# Fitting a minibinder to SdhE

A tryptophan sits in a loop near the end of SdhE, an FAD assembly factor from Gammaproteobacteria. It marks one edge of a site that also holds helical leucines, a second tryptophan and several charged side chains. The binder here is an 80-residue helical miniprotein. All structures and changes in binding are computational predictions, not experimental observations.

Target sequence: MIEGGGTGESRAMNAKQVRDHERVLWRSRRGMLELDLLLVDFARARYPLLPSTDQRAYQRLLGLEDRVIWDWLQRQSKPTPAFCRIVNLIHAFTSERVRWRD

Starting binder: DREPERIADVFINRLATDPEALREFRSTFSGEQLRRFFRALARRFRRRLEELERRGDAEEYEREKERLKFIIEVFLRLQQ

Predicted complex (target, then binder):
Amino acid sequence: MIEGGGTGESRAMNAKQVRDHERVLWRSRRGMLELDLLLVDFARARYPLLPSTDQRAYQRLLGLEDRVIWDWLQRQSKPTPAFCRIVNLIHAFTSERVRWRD
Amino acid sequence: DREPERIADVFINRLATDPEALREFRSTFSGEQLRRFFRALARRFRRRLEELERRGDAEEYEREKERLKFIIEVFLRLQQ
């Protein structure tokens, strides 16, 4: 019965993933109310479930100025091709919370 | 009509409950008009949230935050 060998690698990746997620959560809090309300929830609830490529795209998005991010989210300008998918994912997540009532 | 707060409450409630209101609204206002209106509304919410935070009224603060999240989503949907 061998249990030691595989757990070390899994534990290291989990710790790195936790540290990376904590950094992303911290970076998602921009100090701009509109962005904080959209990005923090996305980072907490959806980011951990994204494929690595989308996670990296989100991290790159967080490197941009608040006005650029907000202009894209409110559709005042189109995202550059590298950011179109992650902006769409944020929109999709946000729209899941709105429900029509009768 | 010039009171963004009252207009926003009526506006949001109609759009959340009446799909025809959404179509009518899209045909009536431009994206720039909607962005200007939303910007004014967000400023009012920001001031209200800051006041609630200073008072330490955490429950009302969270309730107002959730209301603004809903308003933001309606606004973003209108831009599509």
């Amino acid at each position: 019965m061998i249990e030691g060998g595989g757990t070390g690698e899994s534990r290291a990746m989990n710790a790195k993933q936790v540290r990376d997620h904590e950094r992303v959560l911290w970076r998602s809090r921009r100090g701009m109310l509109e962005l904080d309300l959209l990005l923090v929830d996305f980072a907490r609830a959806r980011y951990p479930l994204l494929p690595s490529t989308d996670q990296r795209a989100y991290q790159r998005l967080l490197g941009l100025e608040d006005r650029v991010i907000w202009d894209w989210l409110q559709r005042q300008s189109k995202p550059t091709p590298a950011f179109c998918r992650i902006v769409n994912l944020i929109h999709a997540f946000t729209s899941e919370r709105v429900r029509w009532r009768d | 009509d010039r009171e963004p707060e009252r207009i926003a409450d009526v506006f949001i409630n109609r759009l959340a409950t009446d799909p025809e209101a959404l179509r009518e609204f899209r045909s009536t206002f431009s994206g720039e008009q909607l962005r200007r209106f939303f910007r004014a509304l967000a400023r009012r919410f920001r001031r209200r949230l800051e006041e609630l935070e200073r008072r330490g009224d955490a429950e009302e603060y969270e309730r107002e935050k959730e209301r603004l999240k809903f308003i933001i989503e309606v606004f973003l949907r209108l831009q599509q």

Substitutions are always in the binder, and each trial builds on the running best, initially the starting design.

## Helix 3 and its neighbors

Trial 1, Arg35Glu/Phe38Tyr, scores far below the starting design. Binder Arg35 lies against target Gln74 and Gln76, whereas glutamate only hydrogen-bonds to Gln76. Tyr38 keeps the phenylalanine's contacts with target Glu34 and Trp70 and adds a hydrogen bond to Glu34. The new bonds may not repay the lost packing and the cost of taking polar groups out of water.

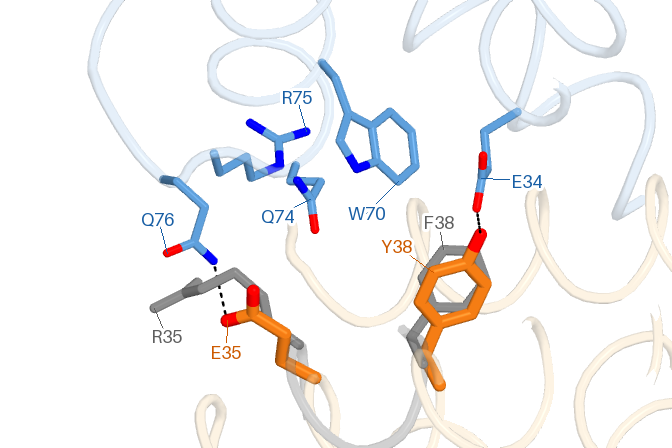
Phe38Tyr and Arg35Glu near target Glu34, Trp70, Gln74 and Gln76, with old side chains gray, new ones orange and target residues blue. Only one of the repeated predictions is pictured each time, with dashes for its possible hydrogen bonds; some don't hold up in repeat predictions, and the text doesn't count them.

Trial 2, Ala16Arg/Arg46Tyr, is a much poorer predicted binder, and the model cannot place it reliably. In the starting design, binder Ala16 grazes target Arg99 and Trp100, while binder Arg46 rests on target Leu33 and forms a salt bridge with Glu34. Tyrosine cannot supply that charge, and arginine at 16 may be repelled by target Arg99.

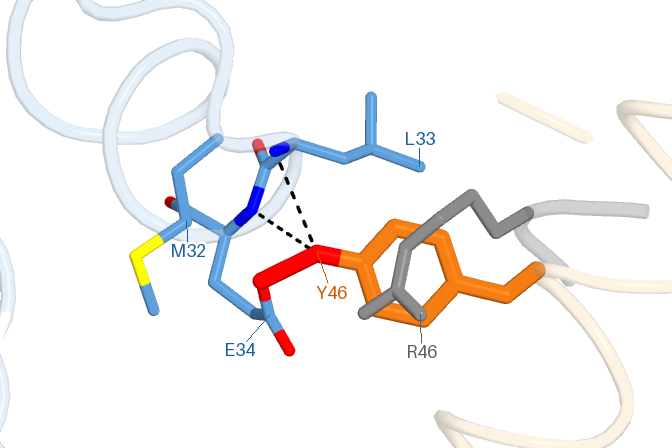
Arg46Tyr beside target Met32, Leu33 and Glu34.

With Arg35Tyr/Leu49Val in trial 3, predicted binding is sharply reduced. Val49 still touches target Leu33, but Tyr35 keeps only Gln76 of the arginine's two glutamine partners. Binder Phe38 also loses target Glu34 and Trp70, suggesting that this stretch of helix sits less snugly.

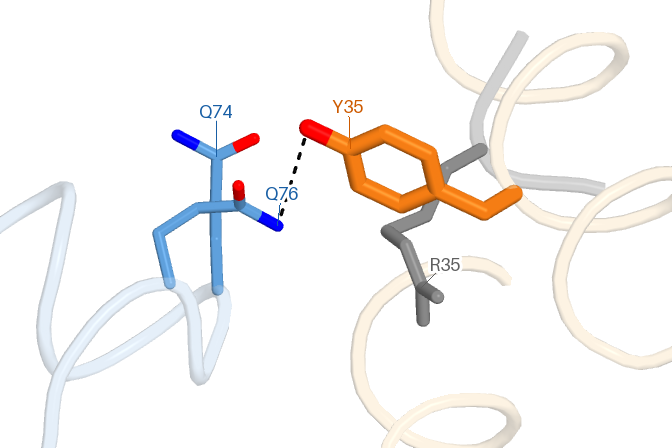
Arg35Tyr near target Gln74 and Gln76, with the old binder overlaid on the new pose.

## Helix 4 across the middle of the site

Trial 4, Glu73Phe/Phe75Tyr, is predicted to bind more tightly than the starting design. Binder Glu73 touches target Thr94 and Val98, while the phenylalanine reaches Leu38, Phe93, Thr94 and Arg97. A ring plausibly suits this partly hydrophobic patch better than a carboxylate. Tyr75 retains the old contacts with target Trp70 and Gln74 and adds a hydrogen bond to Gln74. Either substitution could account for the gain, and both carry forward into the new running best.

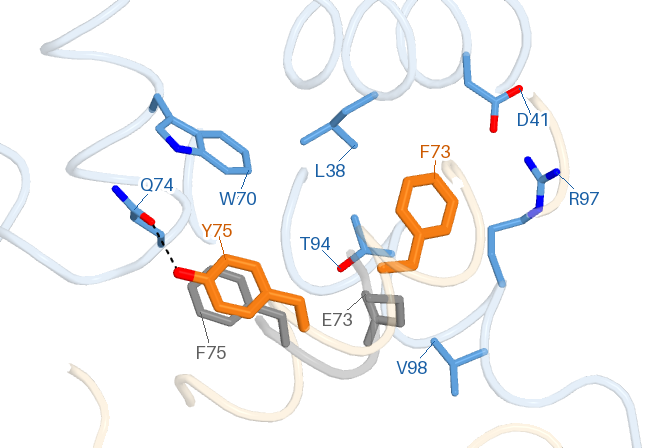
Glu73Phe and Phe75Tyr among target Leu38, Trp70, Gln74, Thr94 and Arg97.

Lys65Tyr/Gln80Tyr, trial 5, is predicted to destabilize the complex severely. The tyrosines keep their predecessors' contacts, with target Leu37 at position 65 and target Arg75 at position 80. However, the hydrogen bond from binder Gln80 to target Ser95 disappears, and binder Lys69 leaves target Leu37. These modest changes do not fully explain so large a drop.

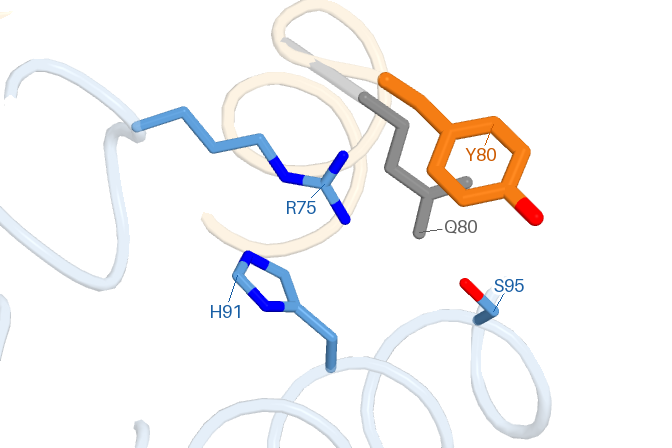
Gln80Tyr near target Arg75, His91 and Ser95.

In trial 6, Tyr75Phe/Leu76Met scores far below the running best. Back as phenylalanine, position 75 loses its hydrogen bond to target Gln74 and its contact with Trp70. Met76 keeps target Trp70 but trades Gln74 for Leu38 and Leu73. The result fits a useful role for the tyrosine hydroxyl, though the more flexible methionine may also carry a cost.

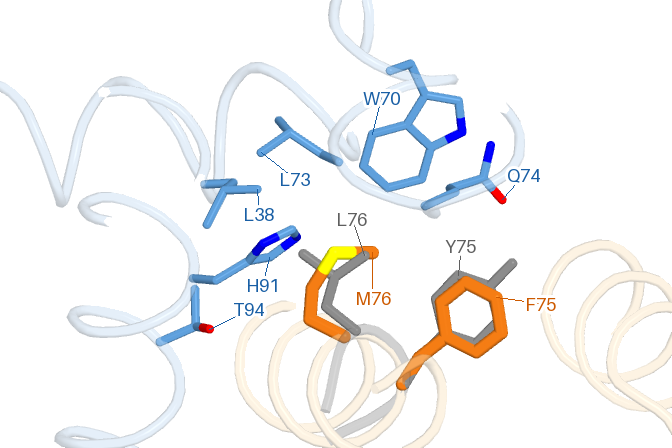
Leu76Met and Tyr75Phe near target Leu38, Trp70, Leu73 and Gln74.

Trial 7 introduces Leu49Ile/Leu76Pro and is predicted to bind much more weakly. Ile49 stays on target Leu33, but Pro76 gives up Trp70 and retains only Gln74. The binder shifts, gaining contacts around target Trp100 while its Arg35 loses target Gln74 and Gln76. Proline lacks the backbone NH that a helix needs, so it may distort the end of helix 4.

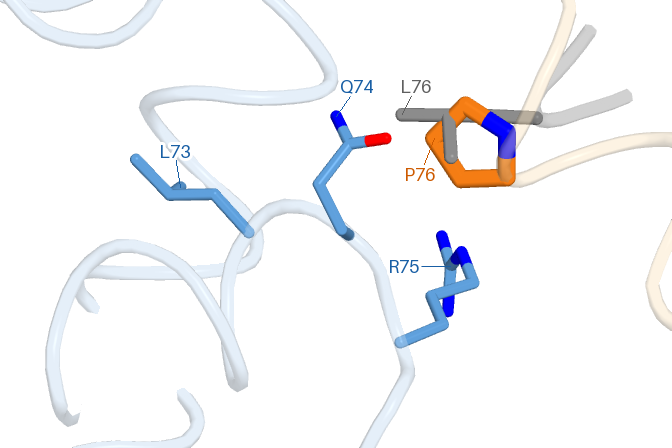
Leu76Pro near target Leu73, Gln74 and Arg75, with the old binder overlaid on the new pose.

Predicted binding falls steeply with Lys69Tyr/Leu76His in trial 8, and the binder's placement becomes uncertain. In the running best, binder Lys69 lies along target Leu37 and forms a salt bridge with Asp41. Tyrosine removes that charge, while histidine puts a polar ring where leucine meets target Trp70. Either could undermine the fit.

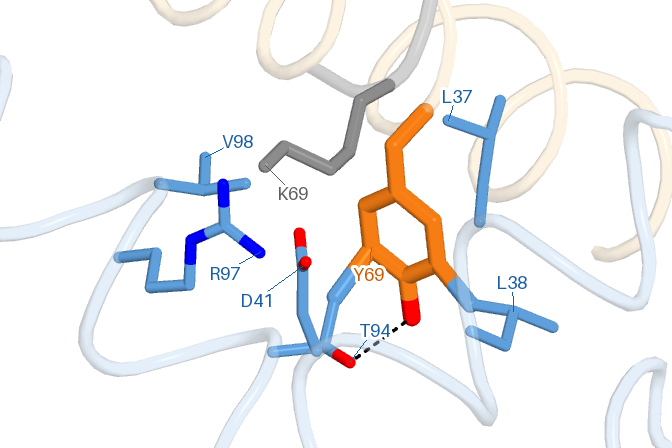
Lys69Tyr near target Leu37, Asp41 and Arg97.

Trial 9, Lys69Glu/Gln80Asp, also scores far below the running best. Binder Lys69 pairs with target Asp41 but sits near the like-charged Arg97. Glutamate reverses this, pairing with Arg97 and approaching Asp41. Binder Asp80 gains a salt bridge to target Arg75 and loses the glutamine's hydrogen bond to Ser95. New salt bridges need not be a net gain, and Asp41 may be the more valuable partner for position 69.

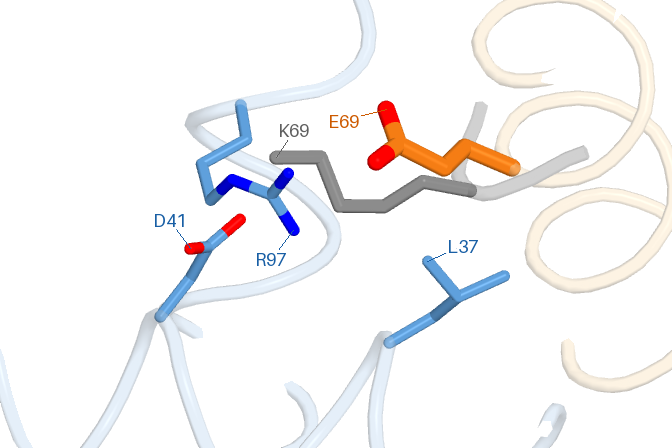
Lys69Glu with target Leu37, Asp41 and Arg97.

Ile72Glu/Arg77Trp makes trial 10 a far poorer predicted binder, with no dependable binding arrangement. Binder Ile72 normally nestles among target Glu34, Leu37 and Trp70, so glutamate would bring a charge into greasy surroundings beside another acid. Binder Arg77 only brushes target Ser95 and Val98, although a bulky tryptophan there could also interfere.

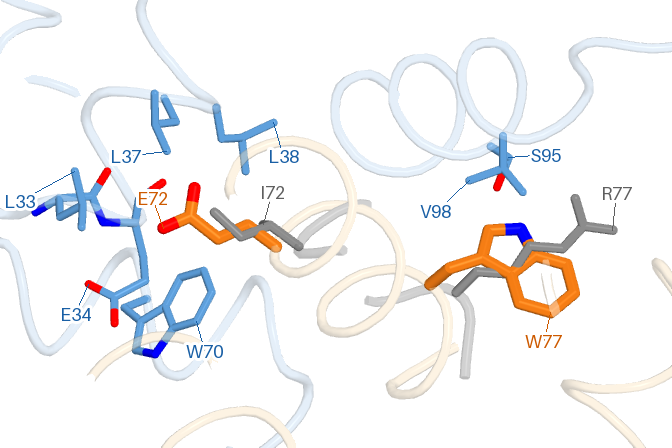
Arg77Trp and Ile72Glu near target Glu34, Leu37, Trp70, Ser95 and Val98, with the variant overlaid on the earlier design's pose.

Trial 11, Arg35Trp/Leu76Asp, is predicted to destabilize the complex greatly, and the model settles on no trustworthy position for it. Tryptophan replaces the flexible arginine that spans target Gln74 and Gln76. Aspartate replaces the leucine against target Trp70 with a short, charged group that is probably costly to bury.

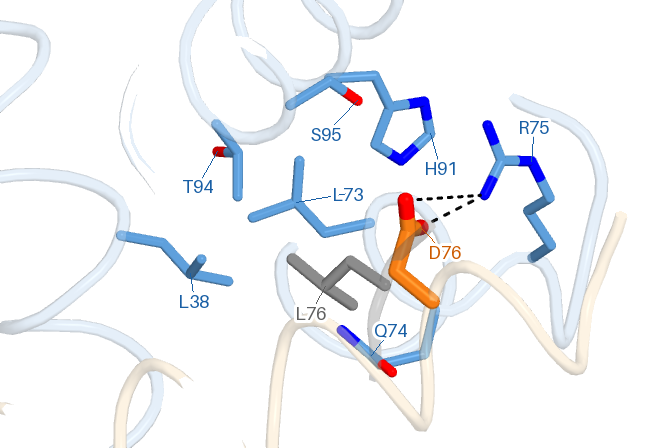
Leu76Asp near target Leu38, Leu73, Gln74 and Thr94.

## From Leu33 to the Trp100 loop

For Leu49Arg/Arg77Gln, trial 12, predicted binding is greatly reduced. Gln77 makes more contact than the arginine, hydrogen-bonding to target Thr94, Ser95 and the backbone of His91. Arg49, however, only skims target Leu33, and binder Gln80 loses its bond to target Ser95. The lost hydrophobic contact may outweigh the polar gains.

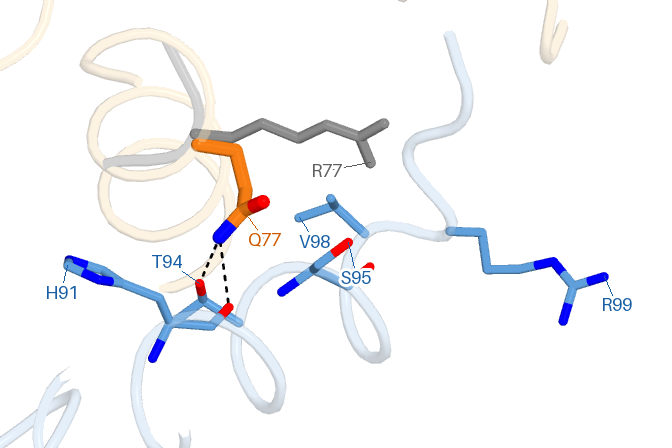
Arg77Gln beside target His91, Thr94 and Ser95.

Trial 13, Ala16Glu/Leu49Trp, is predicted to bind far more weakly. In the running best, binder Ala16 makes a backbone hydrogen bond with target Trp100, but Glu16 has no lasting contact. Trp49 still meets target Leu33 and finds no further partner. A larger side chain may disturb the fit at either position.

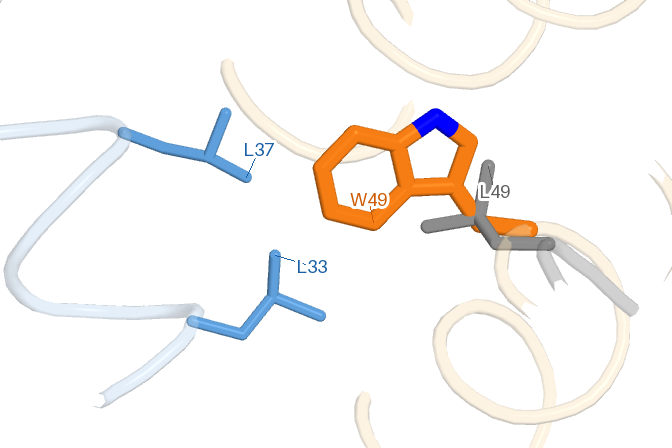
Leu49Trp near target Leu33 and Leu37.

Trial 14 brings Ile12Ala/Gln79Met, which scores above the running best. Neither isoleucine nor alanine at position 12 holds a steady target contact. Binder Gln79 only grazes target Gln74 and Arg75, whereas Met79 makes a backbone hydrogen bond with Arg75. Binder Phe70 gains target Val98 and Arg99, and binder Arg77 bonds to the backbone of target Ser95, although binder Gln80 loses its Ser95 bond. A backbone bond does not require methionine, so the benefit may come from a subtle reseating of the helices. Both substitutions carry forward.

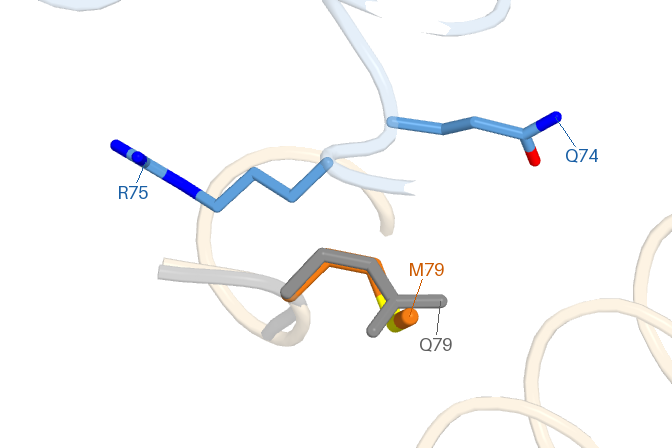
Gln79Met beside target Gln74 and Arg75.

Ile72Val/Phe73Tyr, trial 15, is a poorer predicted binder than the new running best. The shorter Val72 keeps target Glu34 and Trp70 but no longer reaches Leu37. Tyr73 preserves the ring's contacts and adds a hydrogen bond to target Asp41, while binder Arg77 loses its bonds to target Ser95. The added bond apparently fails to offset the losses.

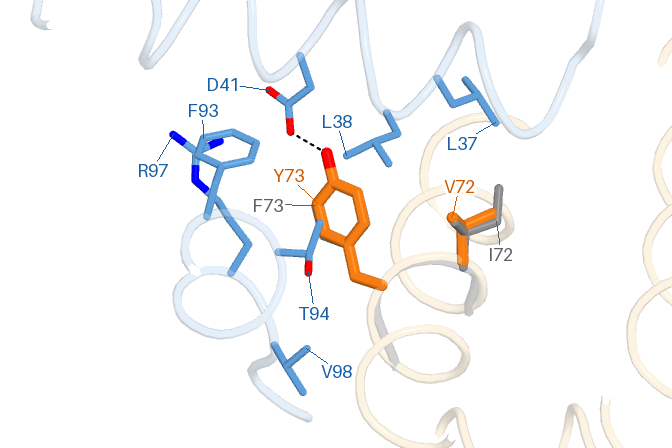
Phe73Tyr and Ile72Val near target Leu37, Leu38, Asp41, Thr94 and Arg97.

Trial 16, Pro19Ala/Val74Thr, scores far below the running best. Ala19 touches target Trp100 as the proline does. Thr74 also keeps Trp100 but loses target Val98, and binder Phe70 and Arg77 let go of target Arg99 and Ser95, respectively. Threonine is valine's size but polar, which may suit this hydrophobic spot poorly. Losing the rigid proline could matter too.

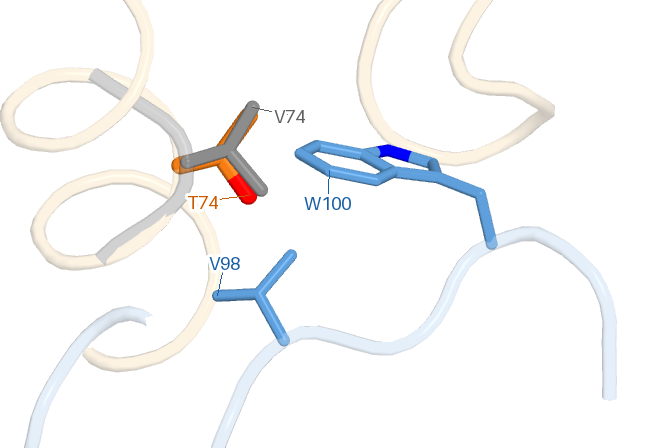
Val74Thr beside target Val98 and Trp100.

## The whole interface

The best design overall comes from trial 14 and carries Ile12Ala/Glu73Phe/Phe75Tyr/Gln79Met. It scores far above the starting design, and its interface is modelled with confidence.

Final binder: DREPERIADVFANRLATDPEALREFRSTFSGEQLRRFFRALARRFRRRLEELERRGDAEEYEREKERLKFIIFVYLRLMQ

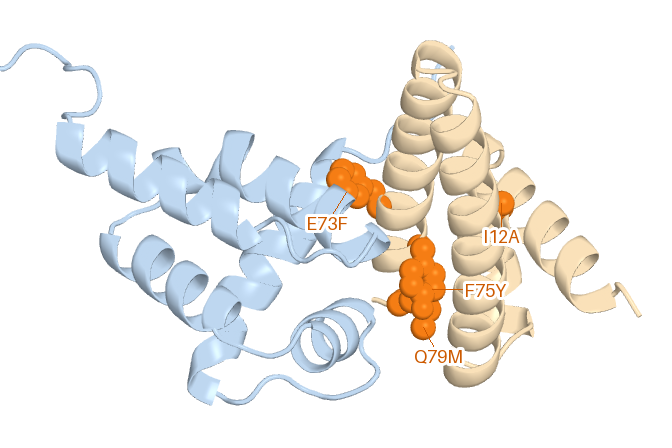
The final complex, with the target pale blue, the binder pale orange and side chains that differ from the start shown as orange spheres.

Because the substitutions come in pairs, the preferences at single positions are inferences. The predictions favor a hydrophobic face on helix 4: isoleucine at 72 against target Leu37 and Trp70, phenylalanine at 73 against target Leu38 and Thr94, valine at 74 against target Val98 and Trp100, and leucine at 76 against target Trp70. Tyrosine at 75 suits target Trp70 and Gln74, offering both a ring and a hydrogen bond.

Around that face, they favor lysine at 69 for target Asp41, arginine at 35 for target Gln74 and Gln76, phenylalanine at 38 for target Trp70, and leucine at 49 for target Leu33. Alanine at 16 and proline at 19 fit beside target Trp100, and methionine at 79 is favored together with alanine at 12.

The changes to avoid, by these predictions, are acids at 69, 72 or 76, proline within helix 4, and extra hydrogen bonds gained at the expense of close hydrophobic packing.